This site asks a binder to handle two kinds of chemistry at once. The target, a putative inosine-5'-monophosphate dehydrogenase protein from Bdellovibrio bacteriovorus, presents a helical surface of small and aliphatic side chains bordered by charges, next to an extended tail with exposed backbone. The starting minibinder, 80 residues long, lays its first helix across that surface and pairs its first strand with the tail.

Target sequence: MKVKDVMHERAEYINRDRTVREAAEMMARGDYGCLPIEENDRMIGMITDRDITLRVVAKGLDPNVTKVSECMSKGIEYCFEEDNLLDVGEMMASQKIRRMPVINDKKRLVGMLSLGDIASKARDQSLSHEILSHVSH

Starting binder: GPEPEFEYTEEVRLVLLGLILEGEELAEKNPEVKSVEFNLEVKVDGEEVPVTIEISKDDIFKVDPDEVAAAIRKELAARQ

A model of the two together, with the target as the first chain:
């Protein structure tokens, strides 16, 4: 089973020269906390709601004029659409990575993989189960 | 003939990963949780066998599907 079999194929991204406000608006509309940044249809970085909070809001920068490239993260985790889904999913779970950009061999963004996508696919294939929590007082 | 056995396929591995992810989410959303309990129906030679796996809050963030599969096999063996 490959990443492309489960990933969300609608891949939203933002050009490096767009503003932080535009990125935040996209995050709000799509209900997600991270957004790949592109230049010439290639992924060059990522901007997160945490990046905006710490690098824009906390520094008193104006989100209407600050470009996403000025506050982006460059050392991002990504996977390939042809990667083994379970290997990627286990790595994401162990490293606490909730969403991961999916690229092709030309570094073009082709989708997004989330832990929710993996869990949803697992439920489609699972038998009956029930998860209970135990609290010690 | 050989005893009924729990087959560890790629499909089962995906299910176990999904359970771990759900357990992690439950533990994160409930700060007072000490452990997570999975109540499963495991198919063994065409029959569904109930299996209960309990994983501590600390372990749920470290466990992988292979370890959960081993726990299931241990519980199945203990029922025989």
């Amino acid at each position: 089973m490959k990443v492309k079999d489960v990933m969300h194929e609608r891949a939203e991204y933002i050009n490096r020269d767009r503003t932080v406000r535009e990125a935040a608006e996209m995050m709000a509309r799509g209900d997600y906390g991270c957004l790949p940044i592109e230049e010439n249809d290639r992924m060059i970085g990522m901007i997160t709601d945490r990046d905006i909070t710490l690098r824009v809001v906390a520094k008193g920068l104006d989100p209407n004029v600050t470009k996403v490239s000025e506050c982006m993260s460059k050392g991002i985790e990504y996977c390939f659409e042809e990667d083994n889904l379970l290997d990627v999913g286990e790595m994401m779970a162990s490293q606490k990575i909730r969403r991961m950009p999916v690229i092709n061999d030309k570094k073009r963004l082709v989708g997004m993989l989330s832990l929710g996508d993996i869990a949803s696919k697992a439920r489609d294939q699972s038998l009956s189960h029930e998860i209970l929590s135990h609290v010690s007082h | 003939g050989p005893e009924p056995e729990f087959e560890y396929t790629e499909e089962v591995r995906l299910v176990l990963l999904g359970l771990i992810l759900e357990g992690e989410e439950l533990a994160e959303k409930n700060p007072e949780v000490k452990s997570v309990e999975f109540n499963l129906e495991v198919k063994v030679d065409g029959e569904e066998v109930p299996v209960t796996i309990e994983i501590s809050k600390d372990d749920i963030f470290k466990v992988d599907p292979d370890e959960v599969a081993a726990a299931i096999r241990k519980e199945l063996a203990a029922r025989q």

None of these binders has been made or assayed, and every structure and outcome is computed. Each design is built on the incumbent, the best so far, and compared with it. M1 and all residues numbered above 80 belong to the target, the rest to the binder.

## Design 1

Here is the call for L14->A + F38->L + E41->D: predicted binding is flat, and the incumbent stays. L14 rests against the target's M1, L86, K121 and A122, whereas alanine only grazes that region. On the strand, L38 keeps the contact with I131, but D41 lets go of S128. The binder shifts and brings L21 and E22 onto A119, which may offset the losses.

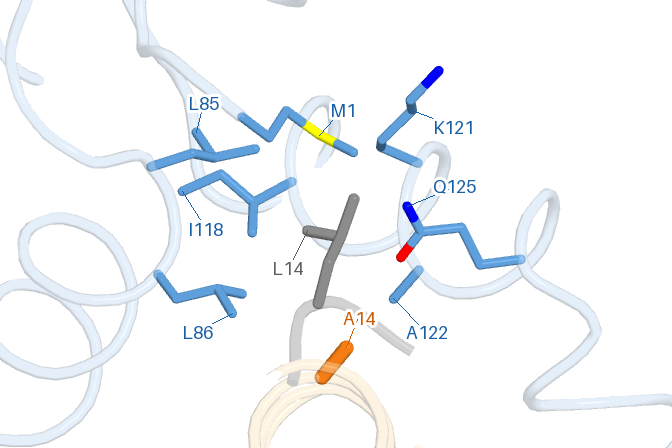
L14->A near target M1, L86, K121 and A122, with the old side chain gray, the new one orange and target residues blue. Each close-up shows one of several predicted models, with close polar atoms joined by dashes; the text follows the consensus of the predictions, so the two can differ.

## Design 2

In silico, the affinity of L21->M + K34->W declines relative to the incumbent. L21 had sat on the target's aliphatic L115 and I118, while K34, in a loop, had bonded to H134 through its backbone and touched S136. The variant has no reliable pose, so the cause stays open.

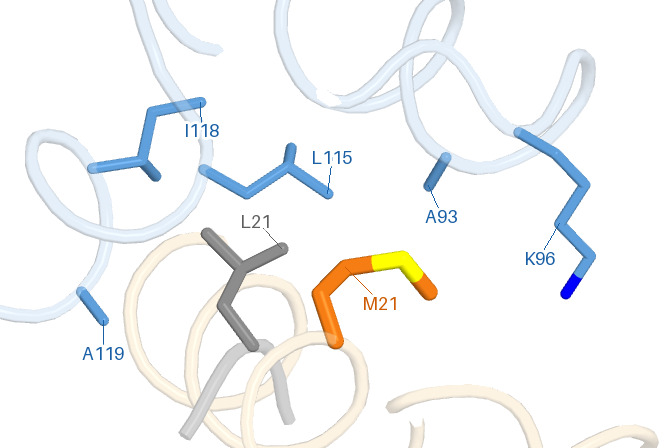
L21->M beside target L115, I118 and A119.

## Design 3

Under V36->Q + F38->L, interaction with the target is predicted to be favoured, and both substitutions carry forward. Q36 reaches H134, while L38 only brushes I131, where phenylalanine had packed. The helix gains A119 and gives up some tail contacts. Design 1 shares F38->L and that exchange without improving, which hints at the glutamine but does not isolate it.

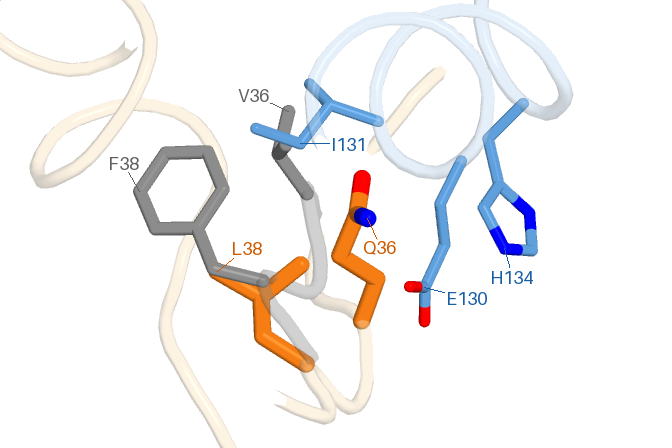
V36->Q + F38->L near target E130, I131 and H134, with the old binder laid onto the new pose.

## Design 4

The modelled interface after E11->M + N30->F is much less stable. In the incumbent, helix residue E11 hydrogen-bonds to S126 and to the backbone of S126 and L127, and loop residue N30 touches V135. Methionine is a poor substitute for a carboxylate in such bonds, a plausible cost, though no dependable pose emerges to check it.

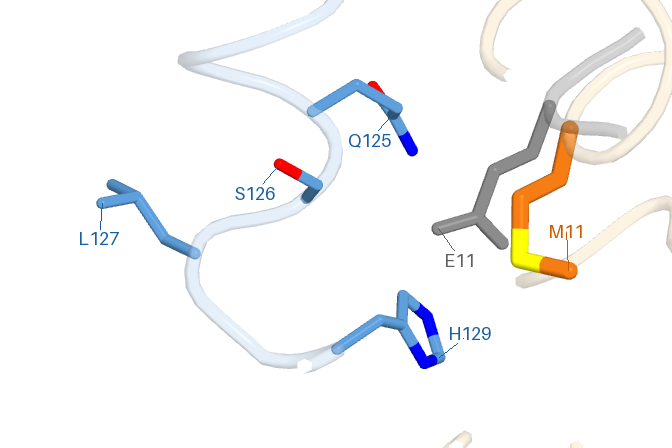
E11->M beside target Q125, S126, L127 and H129.

## Design 5

In the L21->I + E24->Q + E41->P variant, the predicted interaction is strengthened, making this the incumbent. I21 keeps L115 and I118, though not A119. E24 had no lasting partner, but Q24 lies against A93 and hydrogen-bonds to its backbone, perhaps because an amide can donate where a carboxylate cannot. P41 settles on S128, and E28 gains a salt bridge to R98. The three substitutions share the credit.

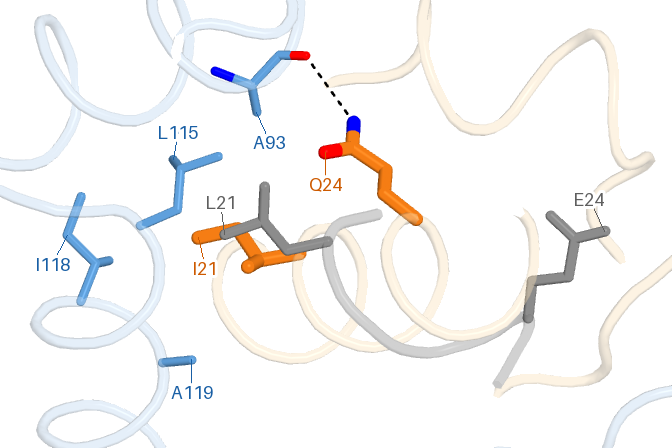
L21->I + E24->Q among target A93, L115, I118 and A119.

## Design 6

For L17->Y + F61->Y + D64->E, the call is that predicted binding is sharply down. L17 had fitted against L86, G89, E90 and I118, where a tyrosine may be too large. F61 had leaned on K96, and the change at 64 keeps a negative charge that lay near E90. With no credible pose, crowding remains a guess.

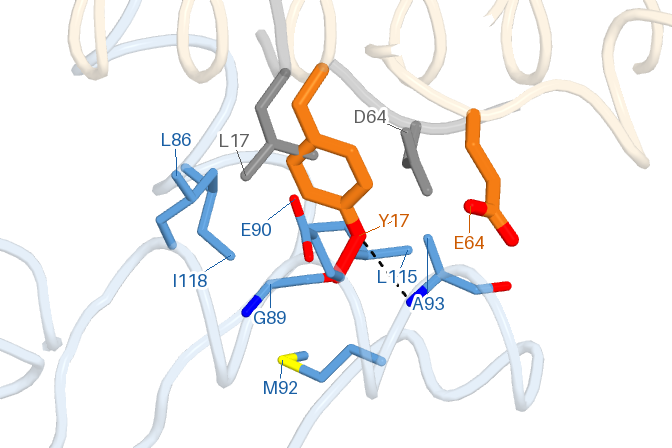
L17->Y + D64->E near target L86, G89, E90 and I118.

## Design 7

In silico, affinity with E10->R + E22->M + S35->A falls far below the incumbent's. Methionine cannot keep the salt bridge from E22 to the target's R123, and arginine reverses the charge at a position touching L86. S35 had paired with H134 through backbone, which alanine retains. The helix changes seem the likelier cause, but the pose is unresolved.

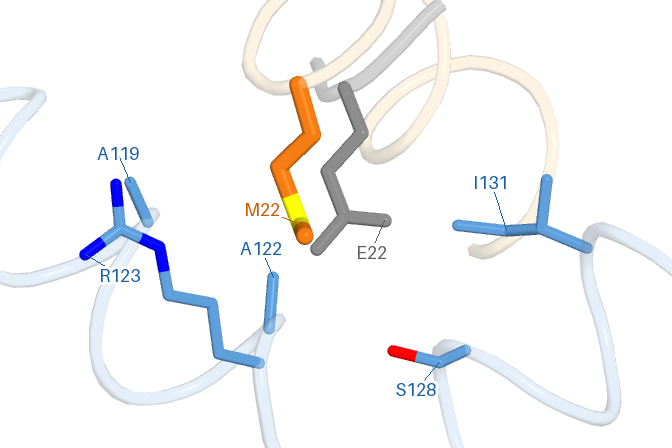
E22->M near target A119, A122 and R123.

## Design 8

Under I21->E + E32->D, interaction is predicted to be strongly disfavoured. E21 finds a salt bridge to R98, but the binder shifts, E28 loses its own bridge to that arginine, and Q24 loses its bond to A93. Residue 32 skims V135 either way. A carboxylate against L115 probably costs more in desolvation than the new ion pair repays.

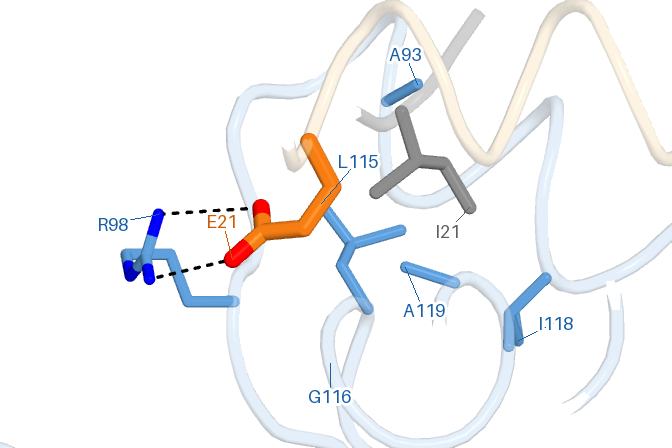
I21->E among target R98, L115, I118 and A119.

## Design 9

The computed interface after R13->Y + Q24->M is far less stable. R13 had lain along L86 and formed salt bridges to D87 and E90, and Q24 had bonded to the A93 backbone. Neither replacement offers the same polar chemistry, which may be why no convincing pose appears.

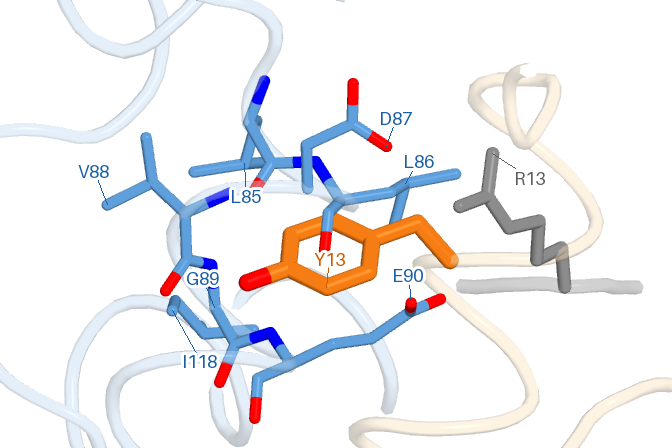
R13->Y near target L86, D87 and E90, with the variant laid onto the earlier design's pose.

## Design 10

In E10->D + Q24->F + E32->V, the modelled interaction is greatly weakened. D10 still touches L86, and V32 gives up only a glancing contact with V135. F24 covers A93 without the hydrogen bond, while the E28 bridge to R98 and the P65 contact with E90 disappear. This suggests that packing alone is insufficient at 24.

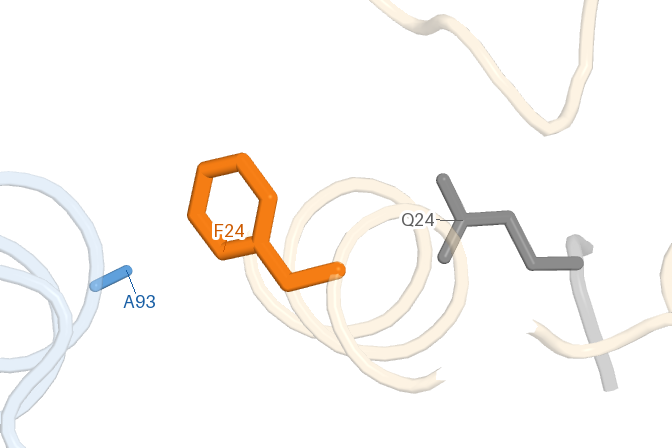
Q24->F beside target A93, with the old binder laid onto the new pose.

## Design 11

The call on R13->V + Q24->V is a steep drop in predicted binding. Valine can supply neither the salt bridges to D87 and E90 nor the side-chain bond to A93, and it is a poor helix former. No trustworthy pose results, and the two positions again cannot be separated.

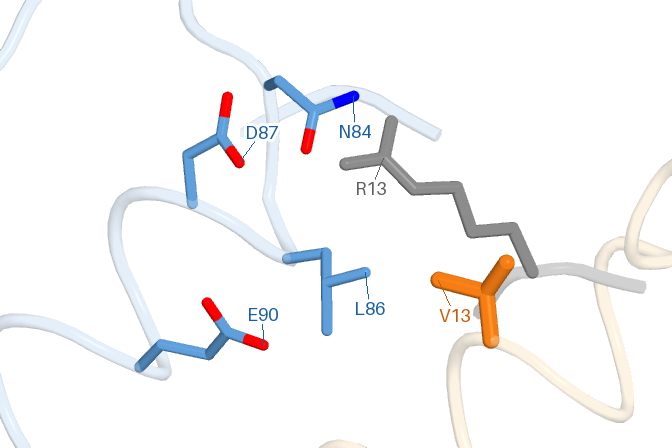
R13->V near target L86, D87 and E90.

## Design 12

Computed affinity for G18->A + S35->L + L38->K declines severely against the incumbent. A18 adds a contact with A119, but L35 no longer pairs with the H134 backbone, E37 also comes off H134, and K38 makes only faint contact with the tail. A loosened strand is a reasonable reading, though the added methyl is not cleared of blame.

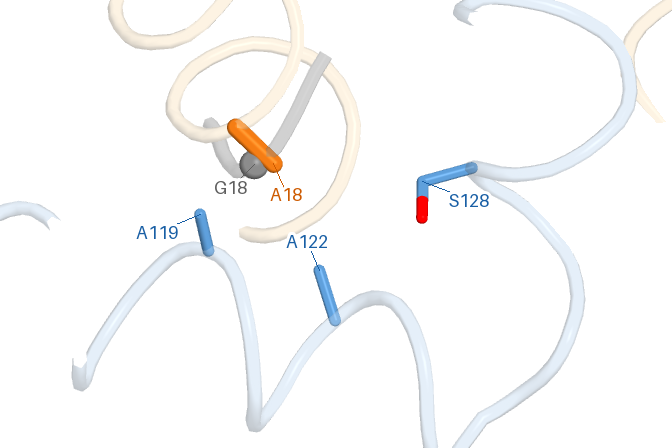
G18->A near target A119, A122 and S128.

## Design 13

Under G18->E + L19->F, interaction is expected to be heavily disfavoured. E18 presses on A122, which glycine had hardly touched, and F19 trades H129 and I131 for L132. Farther off, Q24 loses its bond to A93, E28 its bridge to R98, and F61 its contact with K96. The added bulk may unseat the helix.

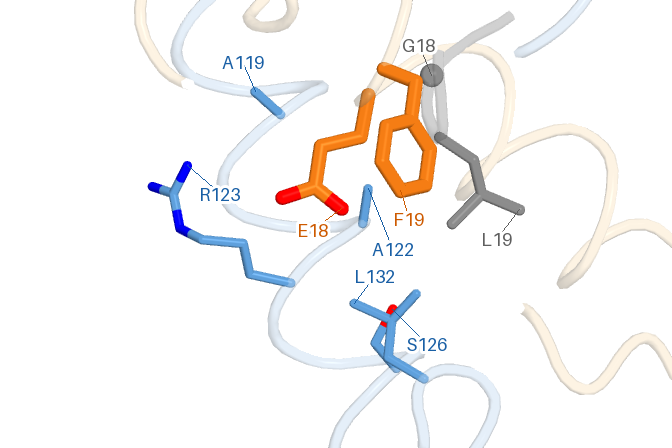
G18->E + L19->F near target A119, A122 and L132, with the old binder laid onto the new pose.

## Design 14

The modelled interface after L26->F + E48->Y + P65->I is more stable, and this becomes the incumbent. F26 reaches H137, and Y48, on the second strand, covers I131 where glutamate had no regular contact. I65 keeps the packing on E90 and adds a backbone hydrogen bond, plausibly through the NH that proline lacks. The pose shifts, bringing L19 onto H134 and V135, while R13 loses both salt bridges. No single substitution can claim the gain.

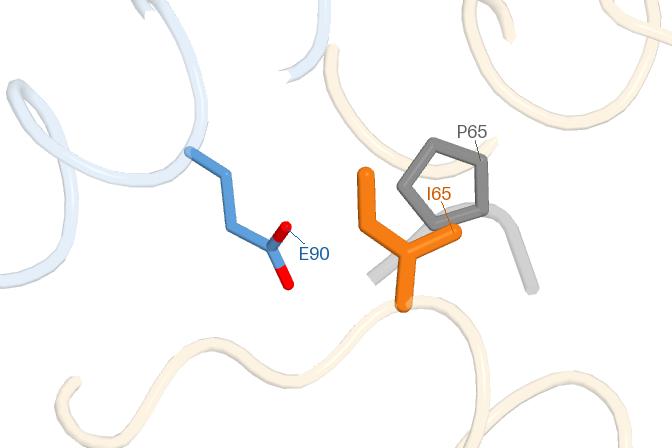
P65->I beside target E90.

## Design 15

In F26->T + V63->N, the predicted interaction is much weakened. T26 loses H137, and N63 only grazes E90, where the loop's valine had nestled against E90, A93 and S94. L19 also leaves S133, H134 and V135. The R13 salt bridges return, but apparently cannot make up for the lost packing.

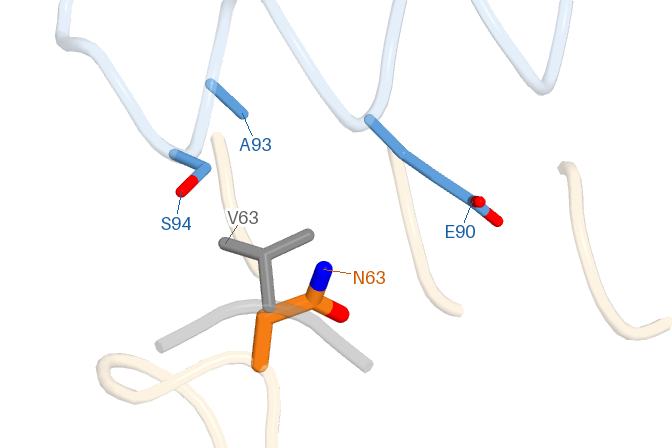
V63->N beside target E90, A93 and S94.

## Design 16

Here is the call for R13->W + I21->A + D64->E: predicted binding is far down. Alanine is probably too short to span L115, I118 and A119 as I21 does. Tryptophan also adds bulk where R13 touched L86, and 64 stays acidic. The pose is too uncertain to apportion the damage.

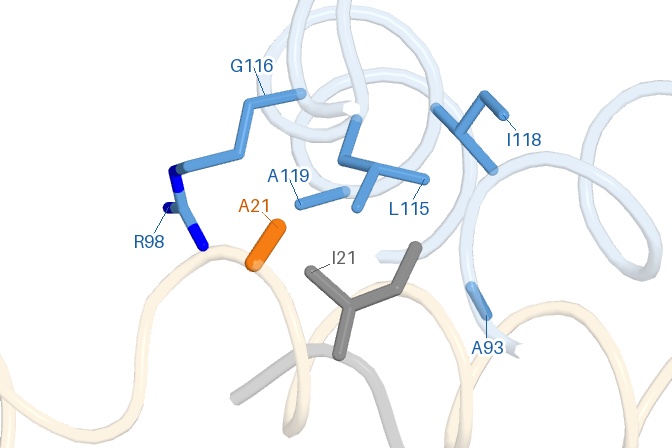
I21->A among target L115, I118 and A119.

## Design 17

In silico, the affinity of Y48->W + F61->L is on par with the incumbent, which is retained. W48 covers I131 as tyrosine did, L61 makes only light contact with K96, and E11 picks up H129. Either ring seems to serve at 48, and close packing at 61 looks dispensable, unless the effects cancel.

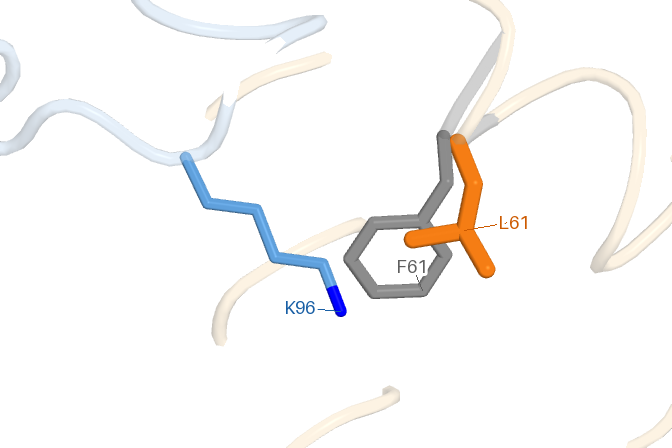
F61->L beside target K96.

## Design 18

Under R13->F + Q24->L + E37->S, interaction is predicted to be deeply disfavoured, with no well-defined pose. Two hydrophobes replace the arginine on L86 and the amide bonded to A93. E37, now paired with S136 through backbone and a further hydrogen bond, is shortened. Losing Q24 fits the earlier pattern, though any of the three could contribute.

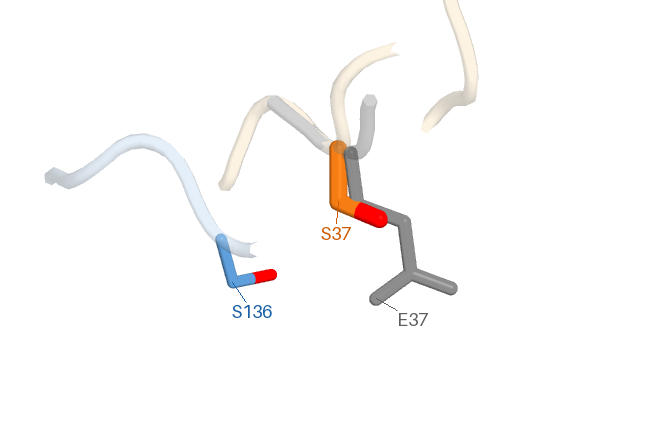
E37->S beside target S136, with the variant laid onto the earlier design's pose.

## Design 19

The computed interface after L17->M + N39->R is less stable. M17 keeps G89 but exchanges I118 for E90. N39 had hydrogen-bonded to H134 and S136, including a backbone pairing with H134, whereas R39 merely lies against H134. E37 loses a bond to S136, and I65 its bond to E90. A compact amide seems to suit the tail better, though the methionine may share responsibility.

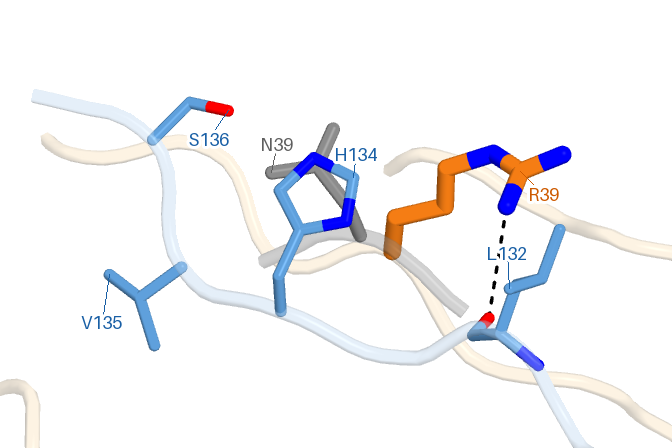
N39->R beside target H134, V135 and S136.

## What the target asks for

The best overall is design 14, predicted to bind far better than the start, with a confidently modelled interface. It carries L21->I + E24->Q + L26->F + V36->Q + F38->L + E41->P + E48->Y + P65->I.

Final binder: GPEPEFEYTEEVRLVLLGLIIEGQEFAEKNPEVKSQELNLPVKVDGEYVPVTIEISKDDIFKVDIDEVAAAIRKELAARQ

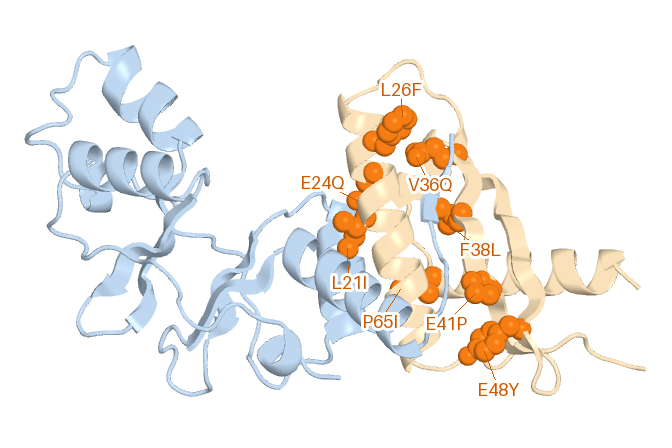
The final complex, with the target pale blue, the binder pale orange and side chains that differ from the start as orange spheres.

Since the substitutions come in groups, preferences at single positions are inferences. On the first helix, the predictions favor branched aliphatic side chains at 17 and 21 against the target's G89, L115, I118 and A119, with glycine left at 18. Around these they favor glutamine at 24 for the A93 backbone and glutamates at 22 and 28 for R123 and R98. R13 is worth keeping on L86, although its salt bridges appear expendable. V63 and I65 extend the nonpolar cover over E90 and A93.

Along the tail, the predictions favor backbone pairing, with E37 opposite S136 and N39 opposite H134, four target residues further along than at the start. Q36 adds a hydrogen bond to H137, while L19 on V135, F26 on H137 and an aromatic at 48 on I131 supply packing. Positions 14 and 61 look more forgiving.

The changes to avoid, on these predictions, are a charge or a tiny side chain at 21, a hydrophobe at 24, added bulk at 17 to 19, and small polar replacements at 26 and 63. A new salt bridge is unlikely to pay if it comes at the expense of that packing.